Editing a minibinder against the GAE domain of C1F3.05

The target is the GAE domain of probable ADP-ribosylation factor-binding protein C1F3.05 from Schizosaccharomyces pombe.

Target sequence: TNSSLTSILQSDSLMISTQLTSVQKSSGFASYSVQFSNCSLTWPVSEVVFQVAVVKSLKLQLLPHTGDAIIAPGKQNAAHEIMNITNIPADASDLRIRWRVQWIIGTDHRVEQGESHLPL

Starting binder: QGLAFAESLLAALKSLISEEEYQEVNAWFQEKKKEFEEKEKEREKKRKEKRKKKKEAEEEELQEFDDEEIEDRWKIEAVLQRLYLRKRAQ

Backbone model:
Amino acid sequence: TNSSLTSILQSDSLMISTQLTSVQKSSGFASYSVQFSNCSLTWPVSEVVFQVAVVKSLKLQLLPHTGDAIIAPGKQNAAHEIMNITNIPADASDLRIRWRVQWIIGTDHRVEQGESHLPL
Amino acid sequence: QGLAFAESLLAALKSLISEEEYQEVNAWFQEKKKEFEEKEKEREKKRKEKRKKKKEAEEEELQEFDDEEIEDRWKIEAVLQRLYLRKRAQ
């Protein structure tokens, strides 16, 4: 098992990280835990809408958000999603994902997007 | 890929909202699902036409993101994700 966290987003309010939690190379399967943290010491984070896509050759299954629907100031790893990816080639060393996330910090709306490489 | 995540969000919402609200959200989703599936058929027709000669085109295409599908899917998912989170916060 891989216990290290890989950063997807670091901002002054929301931090998103992933951790590979299961891999089955014979089936081309990997599962990741996505964790959400509030880096503001002042304002709560709410309505974290995290969206992910993979390239056409892969299949993605994202499960509904669990944990804190409202993340208290300073609370780390307070909310989670599970991201399962299949059809992974046997020789892949990482997985490229595209993502967009929207959230509310206090009453302010934020949006970020990007691409990341998940360790495999 | 399809709309499986959206389906799971709709299922999770069933225990969080009234039956009347659920039927309204479900009716909306079924309409959007129909629209999405019609667009997927059109996208698949375009892929088939591009593959006429065609291993190289297929390999390049498989390594790319489908930008139109992603935006169509994300719009539907975001509505359900936001509703789900708001109801969980109540």

Every structure and effect on binding described here is computed, not measured in an experiment.

Step 1. What does Phe5Tyr do, adding a hydroxyl to a ring in the binder's first helix that rests on target Leu62, Leu63 and Pro64?

Prediction: The edit is harmless but no gain, so the starting design remains the incumbent, the best so far. Tyrosine touches the same residues, suggesting that either ring suits this nonpolar patch.

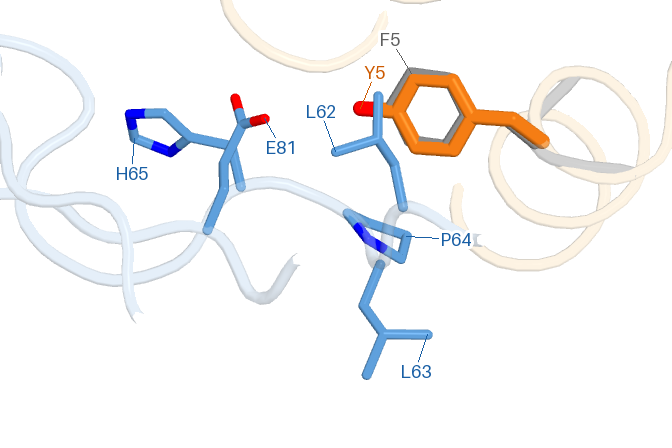
Phe5Tyr, with the old side chain in gray, the new in orange, and target residues including Leu62, Leu63 and Pro64 in blue. Here and below, any dashes link polar atoms that lie close in one sampled model; a bond that most other predictions lack is treated as absent in the text.

Step 2. Tyr84, in the binder's third helix, lies against target Pro64 and His65 and hydrogen-bonds to the latter's backbone. How does Tyr84Lys fare?

Prediction: The design binds far worse and is discarded. Lysine only grazes those residues, probably because a flexible chain cannot replace a broad ring.

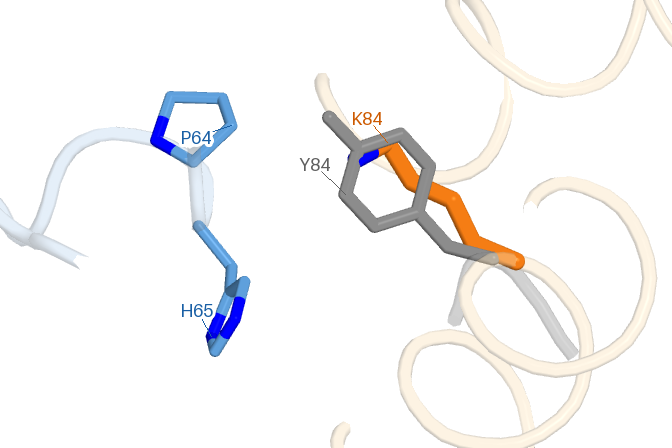
Tyr84Lys beside target Pro64 and His65.

Step 3. What about Phe5Tyr/Gln63Asn, which repeats the ring swap over target Leu62 to Pro64 and shortens a binder loop residue whose backbone hydrogen-bonds to target Arg96?

Prediction: Binding improves slightly, and both edits enter the incumbent. Each position keeps its contacts, leaving the gain unexplained.

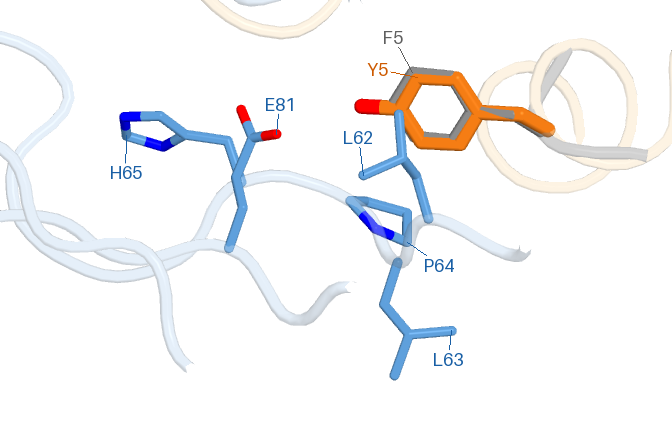
Phe5Tyr near target Leu62, Leu63 and Pro64.

Step 4. Glu61, in the binder's loop, leans on target Lys56 and forms a salt bridge with it. What follows from Glu61Trp?

Prediction: The edit is harmful and is dropped. Tryptophan still touches that lysine and makes a hydrogen bond through its own backbone, but this apparently does not repay the lost charge pairing.

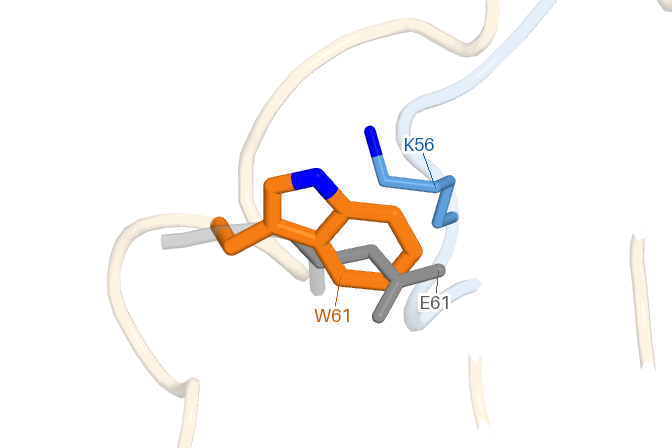
Glu61Trp next to target Lys56.

Step 5. Near the end of the binder's third helix, Arg88 hydrogen-bonds to target His65 and Gly67 and touches Thr66. What is the effect of Arg88His?

Prediction: It impairs binding, so the incumbent stands. Histidine merely brushes target Gly67 and Ala69, and seems too short to reach arginine's partners.

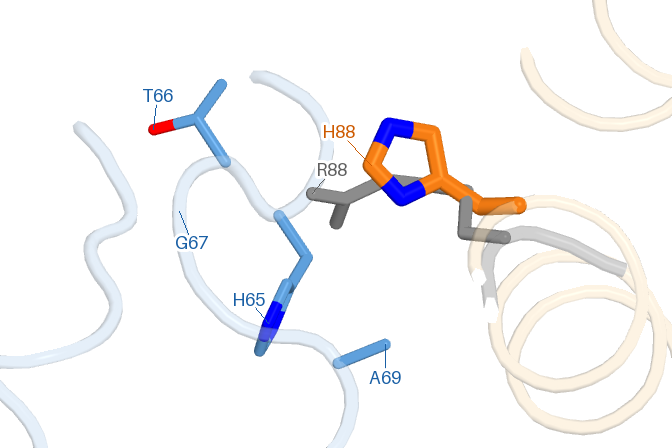
Arg88His with target His65, Thr66, Gly67 and Ala69.

Step 6. How does Ser8Tyr/Arg88His do, replacing that same arginine along with a first-helix serine that only skims target Leu62 and Pro64?

Prediction: The pair is harmless, about level with the incumbent, and is not adopted. Binder His88 has no stable contact, while Tyr8 settles on target Pro64. Since Arg88His alone was predicted to be harmful, the added ring probably compensates.

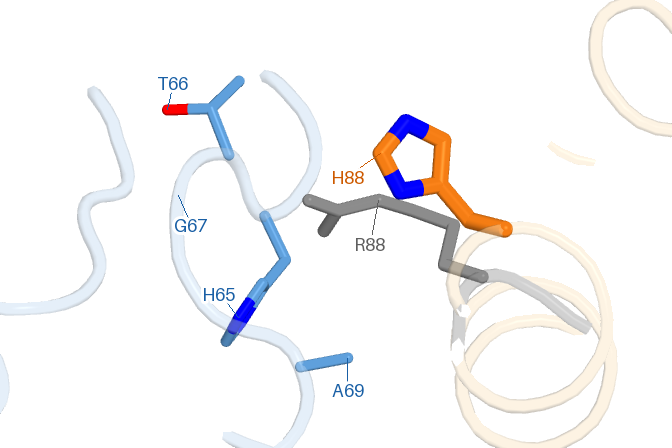
Arg88His by the target loop residues His65, Thr66, Gly67 and Ala69.

Step 7. Phe65, in the binder's loop, contacts target Ala53 to Val55, Arg96 to Arg98, and Glu115. What happens with Phe65Ile?

Prediction: This design binds better and becomes the incumbent. Isoleucine retains only target Ala53, Val54, Val55 and Arg98. A compact hydrophobic side chain may fit more comfortably, though the contacts alone do not explain the gain.

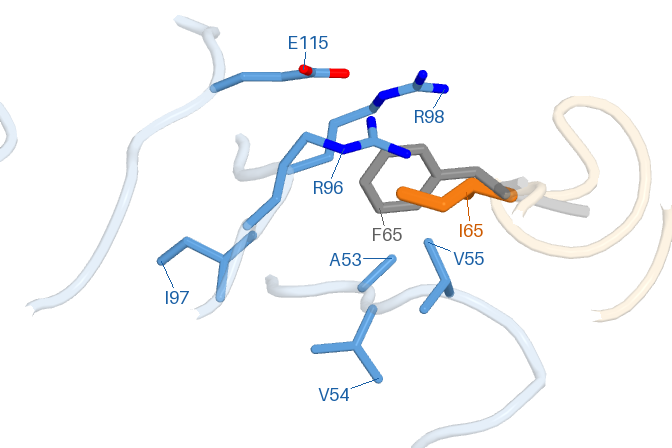
Phe65Ile among target Ala53 to Val55, Arg96 to Arg98, and Glu115.

Step 8. Binder Tyr5 now rests on target Leu62 and Leu63, while binder Glu61 hardly reaches target Lys56. Where does Tyr5Asn/Glu61Tyr lead?

Prediction: Binding is greatly impaired, and neither edit is kept. Asn5 touches target Leu62 and hydrogen-bonds to its backbone but loses Leu63, while the binder's Tyr61 remains marginal. Losing the ring, the charge or both could be responsible.

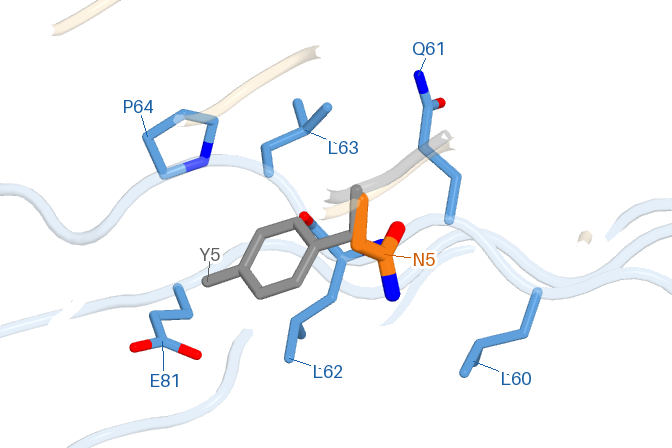
Tyr5Asn alongside target Leu60 to Pro64 and Glu81.

Step 9. Trp74, in the binder's third helix, lies across target strand residues Gln51, Val52, Arg98, Trp99 and Arg100. Its ring hydrogen-bonds to the Val52 backbone, and its own backbone to Gln51. What does Trp74Met change?

Prediction: The variant binds far worse, so tryptophan stays. Methionine still meets target Gln51 and Val52 but loses the ring's hydrogen bond and the contact with Arg98 to Arg100. Spanning both strands appears to need the large indole.

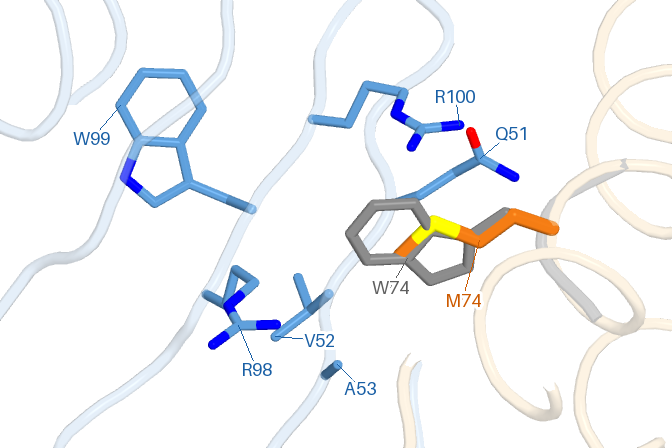
Trp74Met with target Gln51 to Ala53 and Arg98 to Arg100.

Step 10. Binder Leu9, in the first helix, and Tyr84 both touch target Pro64, with the tyrosine also engaging His65. What comes of Leu9Ile/Tyr84Gln?

Prediction: The pair is very harmful and is rejected. Ile9 scarcely meets target Pro64, and Gln84 scarcely meets target His65. The missing ring is a likely cause given step 2, although Leu9Ile may contribute.

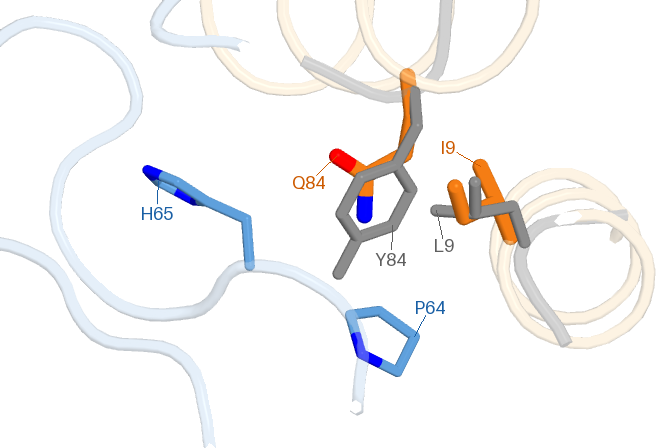
Leu9Ile/Tyr84Gln around target Pro64 and His65.

Step 11. What about Tyr5Phe/Trp74Ser, which restores the original ring over target Leu62 and Leu63 and replaces the tryptophan spanning the target's strands?

Prediction: Binding is much worse, and the incumbent holds. Binder Phe5 keeps its partners, but Ser74 is left with only hydrogen bonding to target Gln51. The ring swap made little difference in step 1, which points to the lost tryptophan.

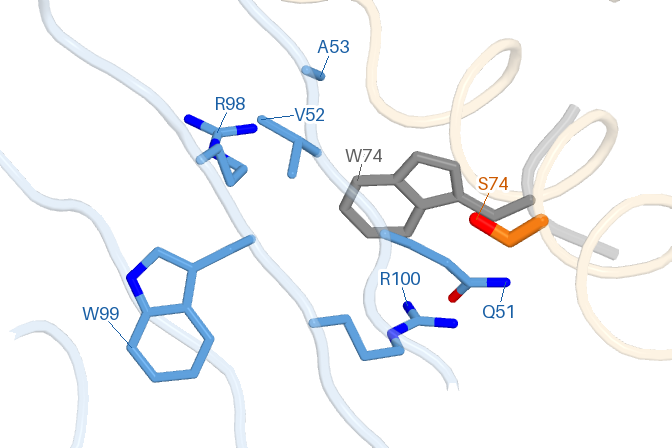
Trp74Ser facing target Gln51 to Ala53 and Arg98 to Arg100.

Step 12. Along the binder's third helix, Arg73 hydrogen-bonds to the target's Val52 backbone, Glu77 grazes target Gln51, and Arg88 engages target His65 to Gly67. How does Arg73Gln/Glu77Asn/Arg88Tyr fare?

Prediction: Together the edits are harmless but bring no advantage, and none is carried forward. Binder Gln73 loses contact and Asn77 stays peripheral. Tyr88 hydrogen-bonds to the target's Gly67 backbone and rests on Ala69, while binder Glu69 gains a salt bridge to target Lys56. These gains may offset the losses.

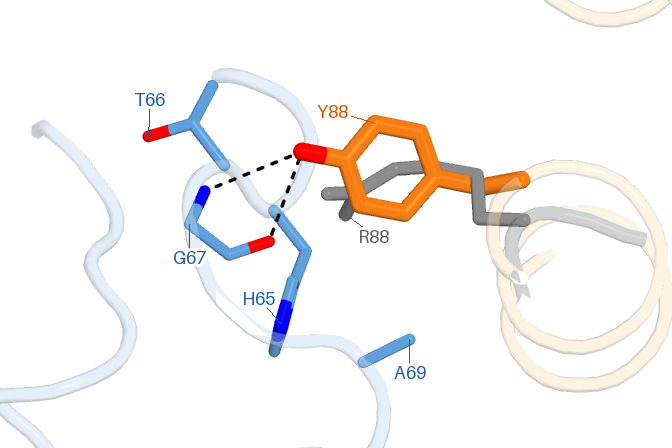
Arg88Tyr near target His65, Thr66, Gly67 and Ala69.

Step 13. What does Trp74Leu do, putting a branched hydrophobic residue where the indole covers target Gln51, Val52 and Arg98 to Arg100?

Prediction: It severely impairs binding and is set aside. Leucine contacts only target Gln51, suggesting that hydrophobicity cannot stand in for the indole's shape and hydrogen bond.

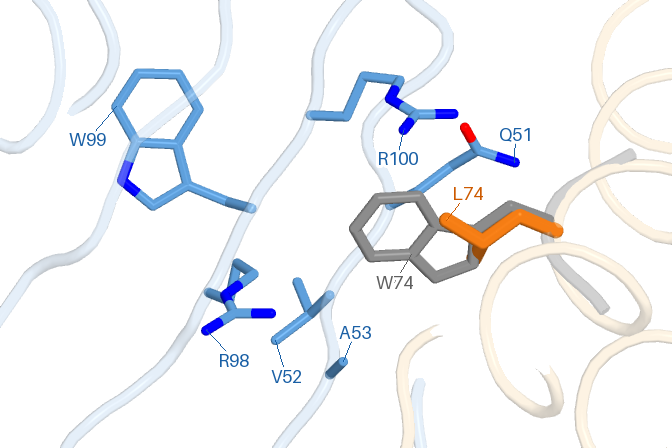
Trp74Leu opposite target Gln51 to Ala53 and Arg98 to Arg100.

Step 14. In the binder, second-helix Lys32 has no lasting target contact, loop residue Asn63 brushes target Val55 and Arg96, and third-helix Asp67 forms a salt bridge with target Arg98. What results from Lys32Gln/Asn63Asp/Asp67Glu?

Prediction: The combination is helpful and becomes the incumbent. Binder Gln32 stays off the interface, and Glu67 preserves the salt bridge. Asp63 sits against target Val55 and Ser57 and hydrogen-bonds to the Lys56 and Ser57 backbone and the serine hydroxyl, while binder Leu62 lets go of that serine. A carboxylate is well suited to such hydrogen bonds, but no edit was tested alone.

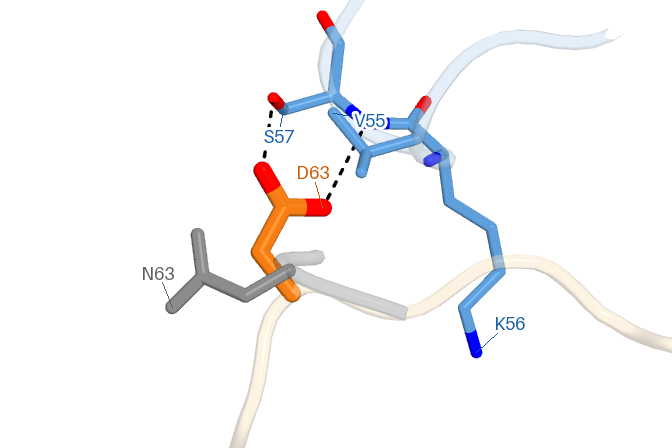
Asn63Asp with target Val55, Lys56 and Ser57.

The best design overall carries Phe5Tyr/Lys32Gln/Gln63Asp/Phe65Ile/Asp67Glu. It is predicted to bind far better than the start, with a confidently modelled interface.

Final binder: QGLAYAESLLAALKSLISEEEYQEVNAWFQEQKKEFEEKEKEREKKRKEKRKKKKEAEEEELDEIDEEEIEDRWKIEAVLQRLYLRKRAQ

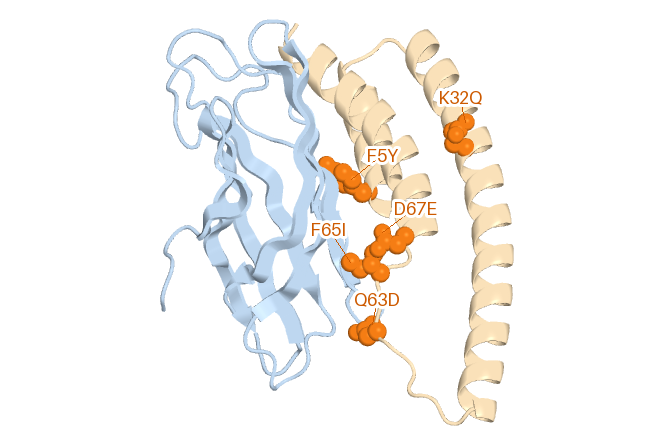
The final complex, with the target in pale blue, the binder in pale orange, and side chains that differ from the start as orange spheres.

Above all, the predictions favor aromatic anchors that also hydrogen-bond to the target's backbone: binder Trp74 across the strands, and Tyr84 on target Pro64 and His65. Either phenylalanine or tyrosine serves at binder position 5, and isoleucine is preferred to phenylalanine at 65.

Around these, the predictions favor acidic binder residues at 67 and 71, facing target Arg98 and Arg100, and probably aspartate at 63, beside target Lys56 and Ser57. Binder position 88 seems to need a long hydrogen-bond donor such as arginine, or perhaps tyrosine. The binder edits to avoid are methionine, leucine or serine at 74, loss of the ring at 84 and possibly at 5, tryptophan at 61, and histidine at 88 without a compensating contact.